# Substitutions in a minibinder against a bacterial maturase-domain protein

The target is a bacterial group II intron maturase-specific domain-containing protein.

Target sequence: MYWSHEAFQDFRHRLRELTGRSWGVSMAYRIRKLNEYIRGWIQYFGLSEYYRPLPELDAWLRQRLRMCFWKQWRYVRTKVRELLKLGTAKKTAILTALSRKGPWHLSRTLATQTGMTNQWLAESLGLVSIRALWIALHYPT

Starting binder: NKIKKKLEKILEILKEDDEDKREAALDFLMEILFEFDDDDDIDILEMFEMKSDKFENFEDVIVELEKLIEKL

The two are predicted to dock like this:
Amino acid sequence: MYWSHEAFQDFRHRLRELTGRSWGVSMAYRIRKLNEYIRGWIQYFGLSEYYRPLPELDAWLRQRLRMCFWKQWRYVRTKVRELLKLGTAKKTAILTALSRKGPWHLSRTLATQTGMTNQWLAESLGLVSIRALWIALHYPT
Amino acid sequence: NKIKKKLEKILEILKEDDEDKREAALDFLMEILFEFDDDDDIDILEMFEMKSDKFENFEDVIVELEKLIEKL
């Protein structure tokens, strides 16, 4: 059984809305709303045997969230402070916060060279994994 | 279509042999993809944004952006 194309399109669109910077909420509130929506969607549509787009969707969602944090940290000193808290090496934190490169290069740098890791998003901020919820539904312990 | 015209301008710049301009064009592209709120083409643009994480070089971007513009 597969979810419909429309159901998946609606899911992706809603995730994009919940990660839009014009939505003036705290990151904690945003992540709570994301988790509520994702859990509900998987509970309703997640019996689908087709899972291949879910890792891609997880990666995209995490990238949008990293960019939300980066935009919320308005000042260079704030960016450096937050990266240092995450365990980013001082040189990397300073260079990343001072970078004049835009979102294309920055999003890749944040994911790979700073403490804004998948582990930080999941364990410290509580972001659910769409694929992990799908696995849990199909392979309950 | 405002987004189509912006994307066409970005495509022109990406085809130039100027790395600084090409990088600025990529940054502008990502700002458009992150912030657009045009309802008419939202699914096509969202699909492109999701795929863009996998693009590894300027040539990949050019090929896929040409495909996107053709659909708009």
């Amino acid at each position: 059984m597969y979810w419909s194309h429309e159901a998946f399109q609606d899911f992706r669109h809603r995730l994009r809305e919940l990660t839009g910077r014009s939505w003036g909420v705290s990151m904690a509130y945003r992540i709570r709303k994301l988790n509520e929506y994702i859990r509900g969607w998987i509970q309703y549509f997640g019996l689908s045997e087709y899972y291949r787009p879910l890792p891609e969707l997880d990666a995209w969602l995490r990238q949008r969230l990293r960019m939300c944090f980066w935009k919320q940290w308005r000042y260079v000193r704030t960016k450096v402070r937050e990266l240092l808290k995450l365990g980013t090496a001082k040189k990397t934190a300073i260079l990343t916060a001072l970078s004049r490169k835009g979102p294309w290069h920055l999003s890749r740098t944040l994911a790979t060279q700073t403490g804004m890791t998948n582990q930080w998003l999941a364990e410290s901020l509580g972001l659910v994994s769409i694929r992990a919820l799908w696995i849990a539904l199909h392979y309950p312990t | 279509n405002k987004i189509k015209k912006k994307l066409e301008k970005i495509l022109e710049i990406l085809k130039e042999d100027d790395e600084d301009k090409r990088e600025a064009a990529l940054d502008f592209l990502m700002e458009i993809l992150f912030e657009f709120d045009d309802d008419d083409d939202i699914d096509i643009l969202e699909m492109f944004e999701m795929k863009s994480d996998k693009f590894e070089n300027f040539e990949d971007v050019i090929v896929e952006l040409e495909k996107l513009i053709e659909k708009l």

All structures and outcomes here come from computation, and none has been measured.

## Candidate 1: D43F/I44E

In binder helix 3, Asp43 lies against target Gln9 and forms a salt bridge with Arg12, while neighbouring Ile44 has no steady partner on the target. With Phe and Glu in their places, the candidate underperforms the starting design in silico. It finds no reliable docking, so the contacts cannot tell us why.

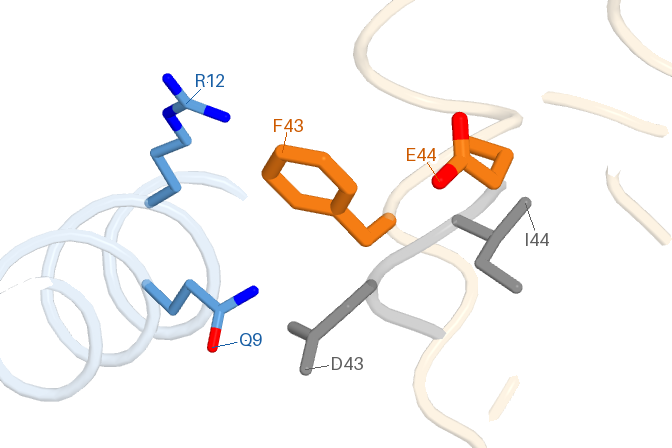
D43F/I44E near target Gln9 and Arg12, with old side chains gray, new ones orange and target residues blue. These views use one predicted model apiece and draw its polar contacts as dashes; a bond that most other predictions lack is treated as absent in the text.

## Candidate 2: D43F

Here Phe replaces Asp43 alone, removing the charge that pairs with target Arg12. Predicted binding is about unchanged, and the starting design stays. The ring rests on target Gln9 and His13, perhaps compensating for the salt bridges that binder positions 43 and 46 both lose. By comparison, I44E looks like the liability in the previous pair.

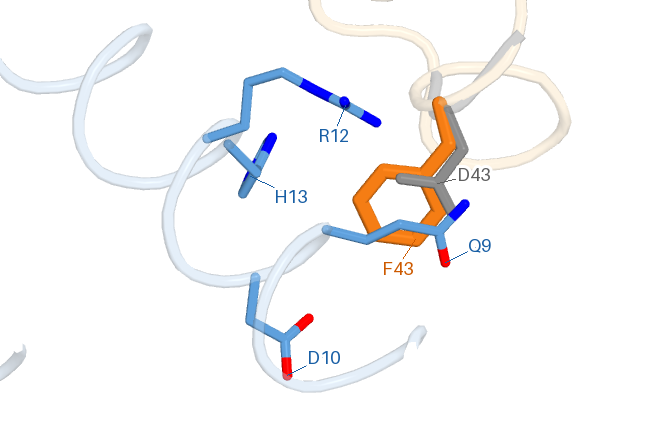
D43F beside target Gln9, Asp10, Arg12 and His13.

## Candidate 3: E31I/E49V

Two binder glutamates become hydrophobic. Glu31 pairs with target Arg21 and touches Pro103; Glu49 bridges target Arg16 and Arg64 beside Trp60. The result is a poorer predicted binder with no dependable placement, plausibly because those arginines lose acidic partners.

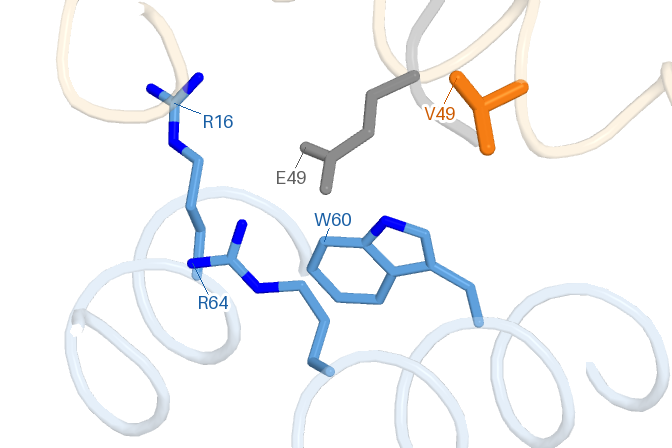
E49V with target Arg16, Trp60 and Arg64.

## Candidate 4: E23M/F36M

Methionine replaces binder Glu23, which touches target His105, and the loop residue Phe36, which meets target Arg16 through packing and a backbone hydrogen bond. This candidate is expected to be a weaker binder. Its docking is uncertain, and neither substitution can be singled out.

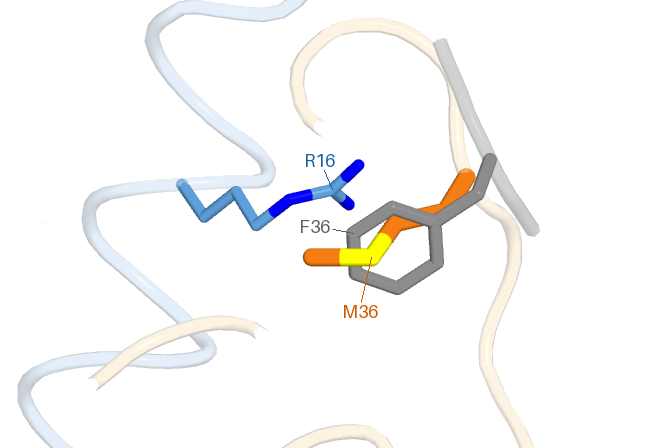
F36M next to target Arg16.

## Candidate 5: L33V

Leu33, in binder helix 2, contributes only a backbone hydrogen bond to target Arg16. With the smaller valine, the modelled interface improves, making this the best design so far.

The backbone bond persists and binder Ile42 now reaches Arg16, although other contacts disappear, including the salt bridge from binder Lys54 to target Glu56. The helices may settle a little differently, but the contacts do not clearly explain the gain.

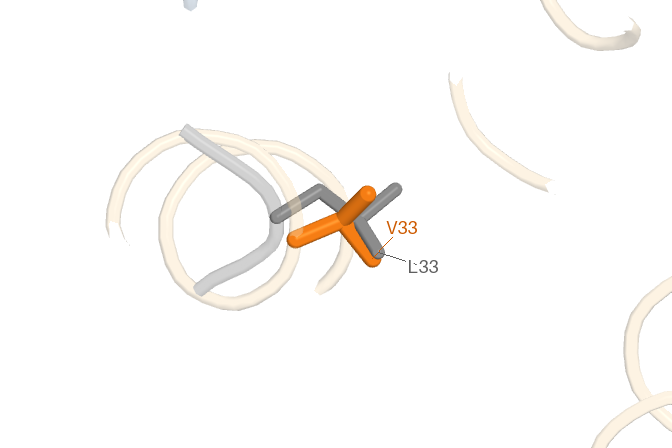
L33V, with no target residue near enough to draw.

## Candidate 6: F36M/D43F

With Val33 carried forward, binder Phe36 hydrogen-bonds through its backbone to target Arg16, and Asp43 engages target Gln9 and Arg12. Changing them to Met and Phe gives a poorer predicted binder. Met36 keeps the backbone bond, and Phe43 again lies on target Gln9 and His13. Since D43F was neutral alone, suspicion falls on F36M, though the background now differs.

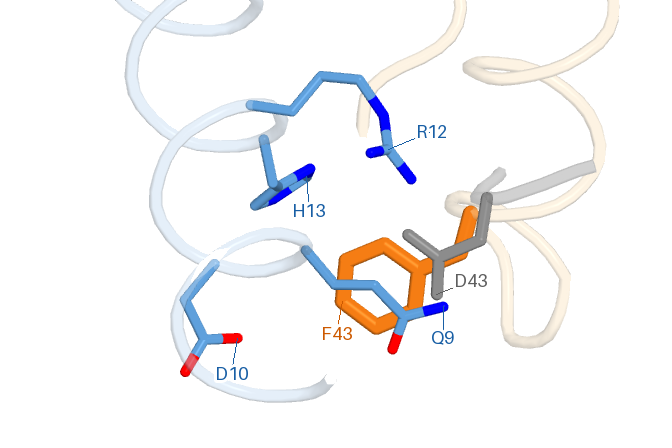
D43F among target Gln9, Asp10, Arg12 and His13.

## Candidate 7: L26M/D43F

Binder Leu26, which leans on target Trp104, becomes Met, while Phe again replaces the Asp43 that pairs with target Arg12. The modelled interface deteriorates sharply, leaving no trustworthy arrangement. Flexible methionine may support the tryptophan less well, but it is not tested alone.

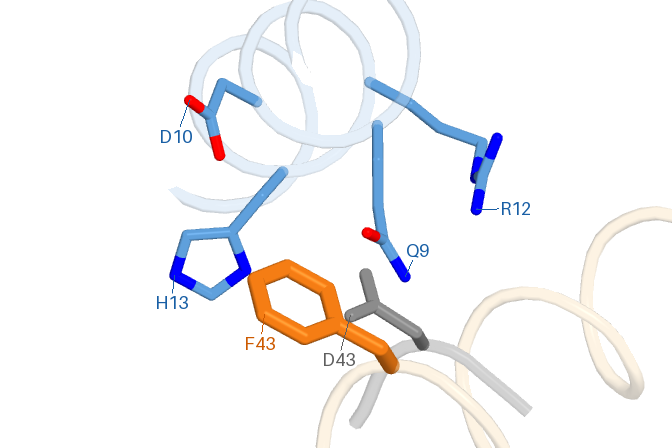
The D43F site, showing target Gln9, Asp10, Arg12 and His13.

## Candidate 8: M30V/F34E

In binder helix 2, Met30 touches target Trp104, and Phe34 sits among target Arg21, Arg64 and Met67. With Val and Glu there, the candidate is expected to be a far weaker binder. No convincing complex emerges. The pair probably strips away too much hydrophobic surface, which an added acid cannot make up for even near arginines.

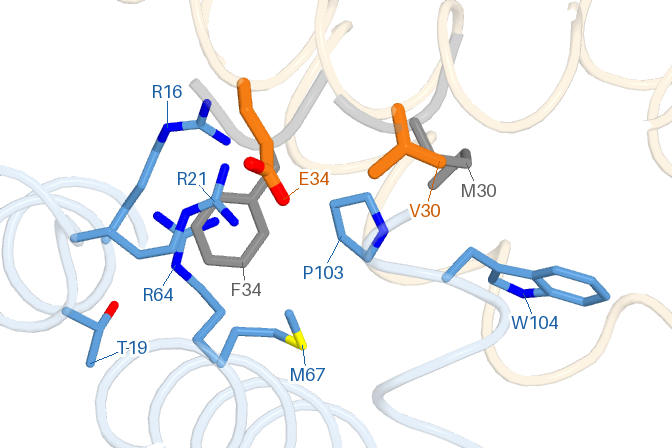
M30V/F34E laid onto the earlier design's pose, with target Arg21, Arg64, Met67 and Trp104.

## Candidate 9: M47E/D53V

In binder helix 3, Met47 only grazes target Arg12, and Asp53 offers just a backbone hydrogen bond to target Arg108. With Glu and Val respectively, the candidate outperforms the best design so far in silico, and both substitutions are kept.

Val53 preserves the backbone bond and adds packing against target Ala59 and Trp60, whereas Glu47 remains marginal. Binder Met50 also reaches target Phe8, while Asp43 loses its salt bridge. Covering the nonpolar patch with valine is the likeliest explanation, though the two effects are not separated.

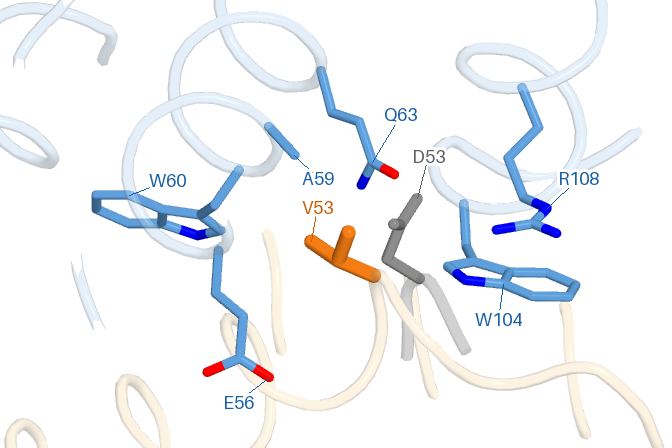
D53V near target Ala59, Trp60, Trp104 and Arg108.

## Candidate 10: E31S

Serine shortens and neutralizes binder Glu31, the partner of target Arg21 and Pro103. The modelled interface deteriorates. Ser31 still touches the proline and nothing shifts elsewhere, which points to the missing salt bridge.

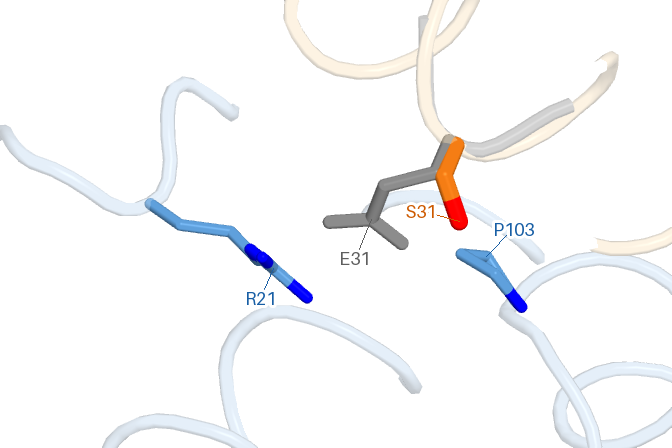
E31S with target Arg21 and Pro103.

## Candidate 11: E49A

Binder Glu49 pairs with target Arg16 and Arg64, and both packs against and hydrogen-bonds to Trp60. Trimming it to alanine produces a much poorer predicted binder. Ala49 merely brushes the tryptophan. Binder Glu46 picks up a salt bridge to Arg16, but apparently cannot stand in for a carboxylate that ties these target side chains together.

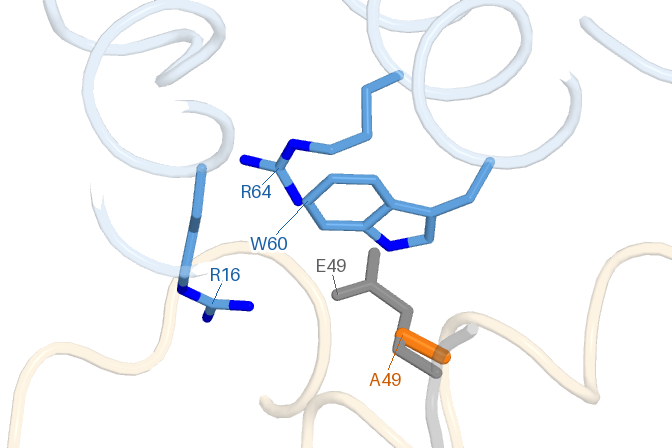
E49A with target Arg16, Trp60 and Arg64.

## Candidate 12: S52H/V53D

Binder Ser52, whose backbone bonds to target Trp104, becomes His, and Val53, lying on target Ala59 and Trp60, reverts to Asp. The candidate underperforms by a wide margin in silico.

His52 contacts target Gln63 and Trp104, and Asp53 gains a salt bridge to target Arg108, but the valine's packing is gone. New polar contacts seem not to repay that loss, although the bulkier histidine could also be at fault.

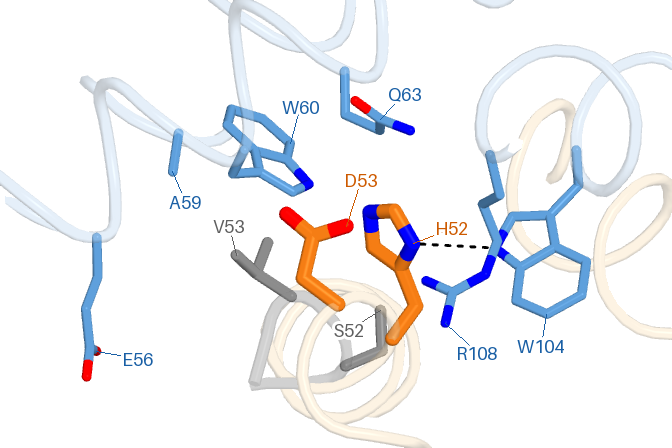
S52H/V53D near target Ala59, Trp60, Gln63, Trp104 and Arg108.

## Candidate 13: D43A/E46R

Alanine replaces binder Asp43, now touching target Gln9 and backbone-bonded to Arg12. Arginine replaces binder Glu46, which pairs with target Arg12, hydrogen-bonds to His13 and rests against Arg16. A far weaker binder is expected, and its position is unresolved. Repulsion between the new arginine and this basic stretch is a reasonable guess.

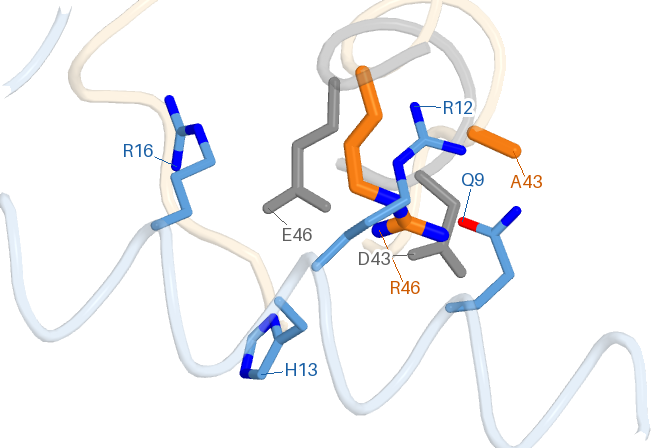
D43A/E46R facing target Gln9, Arg12, His13 and Arg16.

## Candidate 14: D43E/M50Y

Binder Asp43, beside target Gln9 and Arg12, lengthens to Glu. Binder Met50, nestled among target Phe8, Glu56, Leu57 and Trp60, becomes Tyr. This is a poorer predicted binder.

Glu43 holds no steady contact, while Tyr50 bonds to the backbone of target Leu57 and trades Phe8 for Arg12. Salt bridges appear elsewhere, so the cost may lie in lost packing at either position.

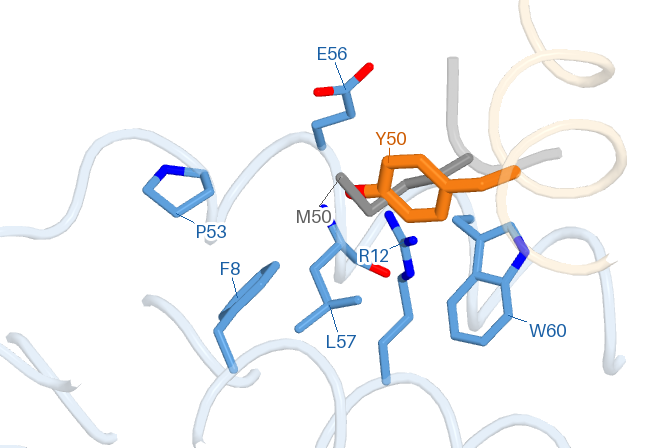
M50Y among target Phe8, Arg12, Glu56, Leu57 and Trp60.

## Candidate 15: E35L/E49L

Leucines replace binder Glu35, paired with target Arg21, and Glu49, the partner of target Arg16, Arg64 and Trp60. The modelled interface deteriorates greatly. The binder docks differently, with Leu35 on target Leu98 and Leu49 disengaged. As with E49A, losing the charge network is the likely cause, though E35L may contribute.

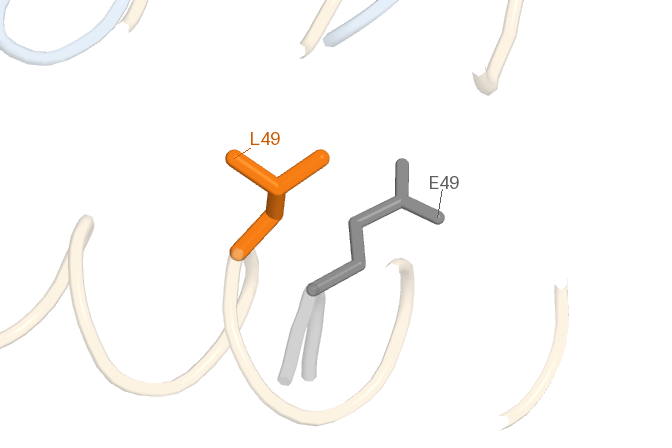
E49L, with the old binder laid onto the new pose and no target residue close enough to draw.

## Candidate 16: L26F/D43F

Phenylalanine replaces both binder Leu26, on target Trp104, and binder Asp43, by target Gln9 and Arg12. The candidate is expected to be a stronger binder and becomes the best design so far.

Phe26 spans target Trp104 and His105, Phe43 covers target Gln9 and His13, and binder Met50 gains target Pro53. The earlier neutrality of D43F suggests that the broader ring at 26 matters. However, Asp43 has since lost its salt bridge and may now be cheaper to replace.

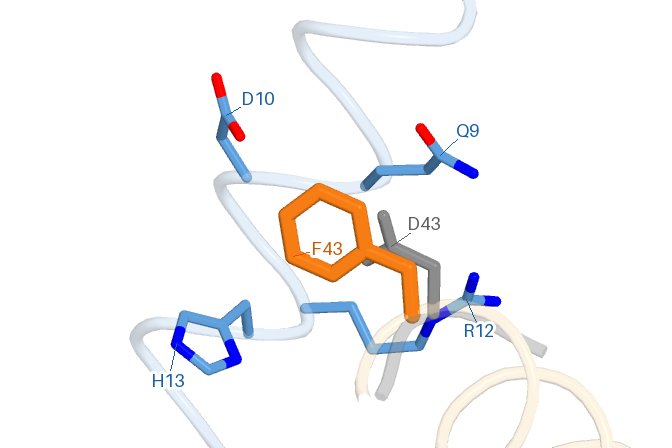
D43F against target Gln9, Asp10, Arg12 and His13.

## The design with L26F/L33V/D43F/M47E/D53V

Candidate 16 is the overall best, a far better predicted binder than the starting design, with a confidently modelled interface.

Final binder: NKIKKKLEKILEILKEDDEDKREAAFDFLMEIVFEFDDDDDIFILEEFEMKSVKFENFEDVIVELEKLIEKL

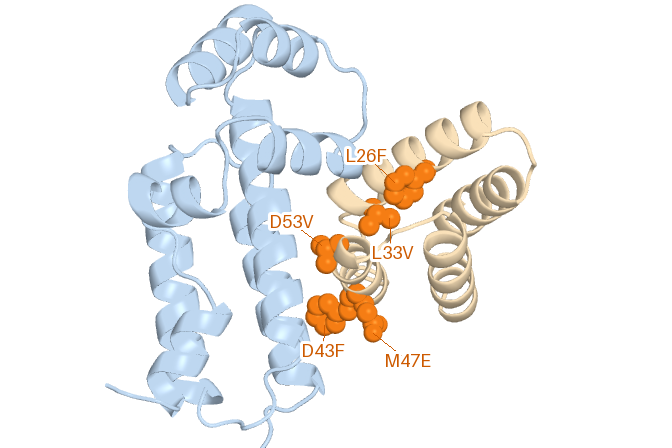
The whole final complex, with the target pale blue, the binder pale orange and side chains that differ from the start as orange spheres.

## What this target wants

The predictions favor acids placed against the target's arginines. The clearest cases are binder Glu49, facing Arg16 and Arg64, and binder Glu31, facing Arg21. Keeping Glu35 and Glu46 has support only from paired substitutions.

They also favor hydrophobic cover around the target's tryptophans: binder Phe26 and Met30 on Trp104, and binder Met50 and Val53 on Trp60. Binder Phe34 supplies similar packing by target Met67. These preferences are likewise inferred from pairs. Valine is preferred to leucine at binder position 33, Phe is acceptable at 43, and Phe36 seems worth retaining.

The models argue against neutralizing or reversing the key acids and against putting charge into the hydrophobic positions. An extra hydrogen bond or salt bridge does not ensure better predicted binding when packing is lost along the way.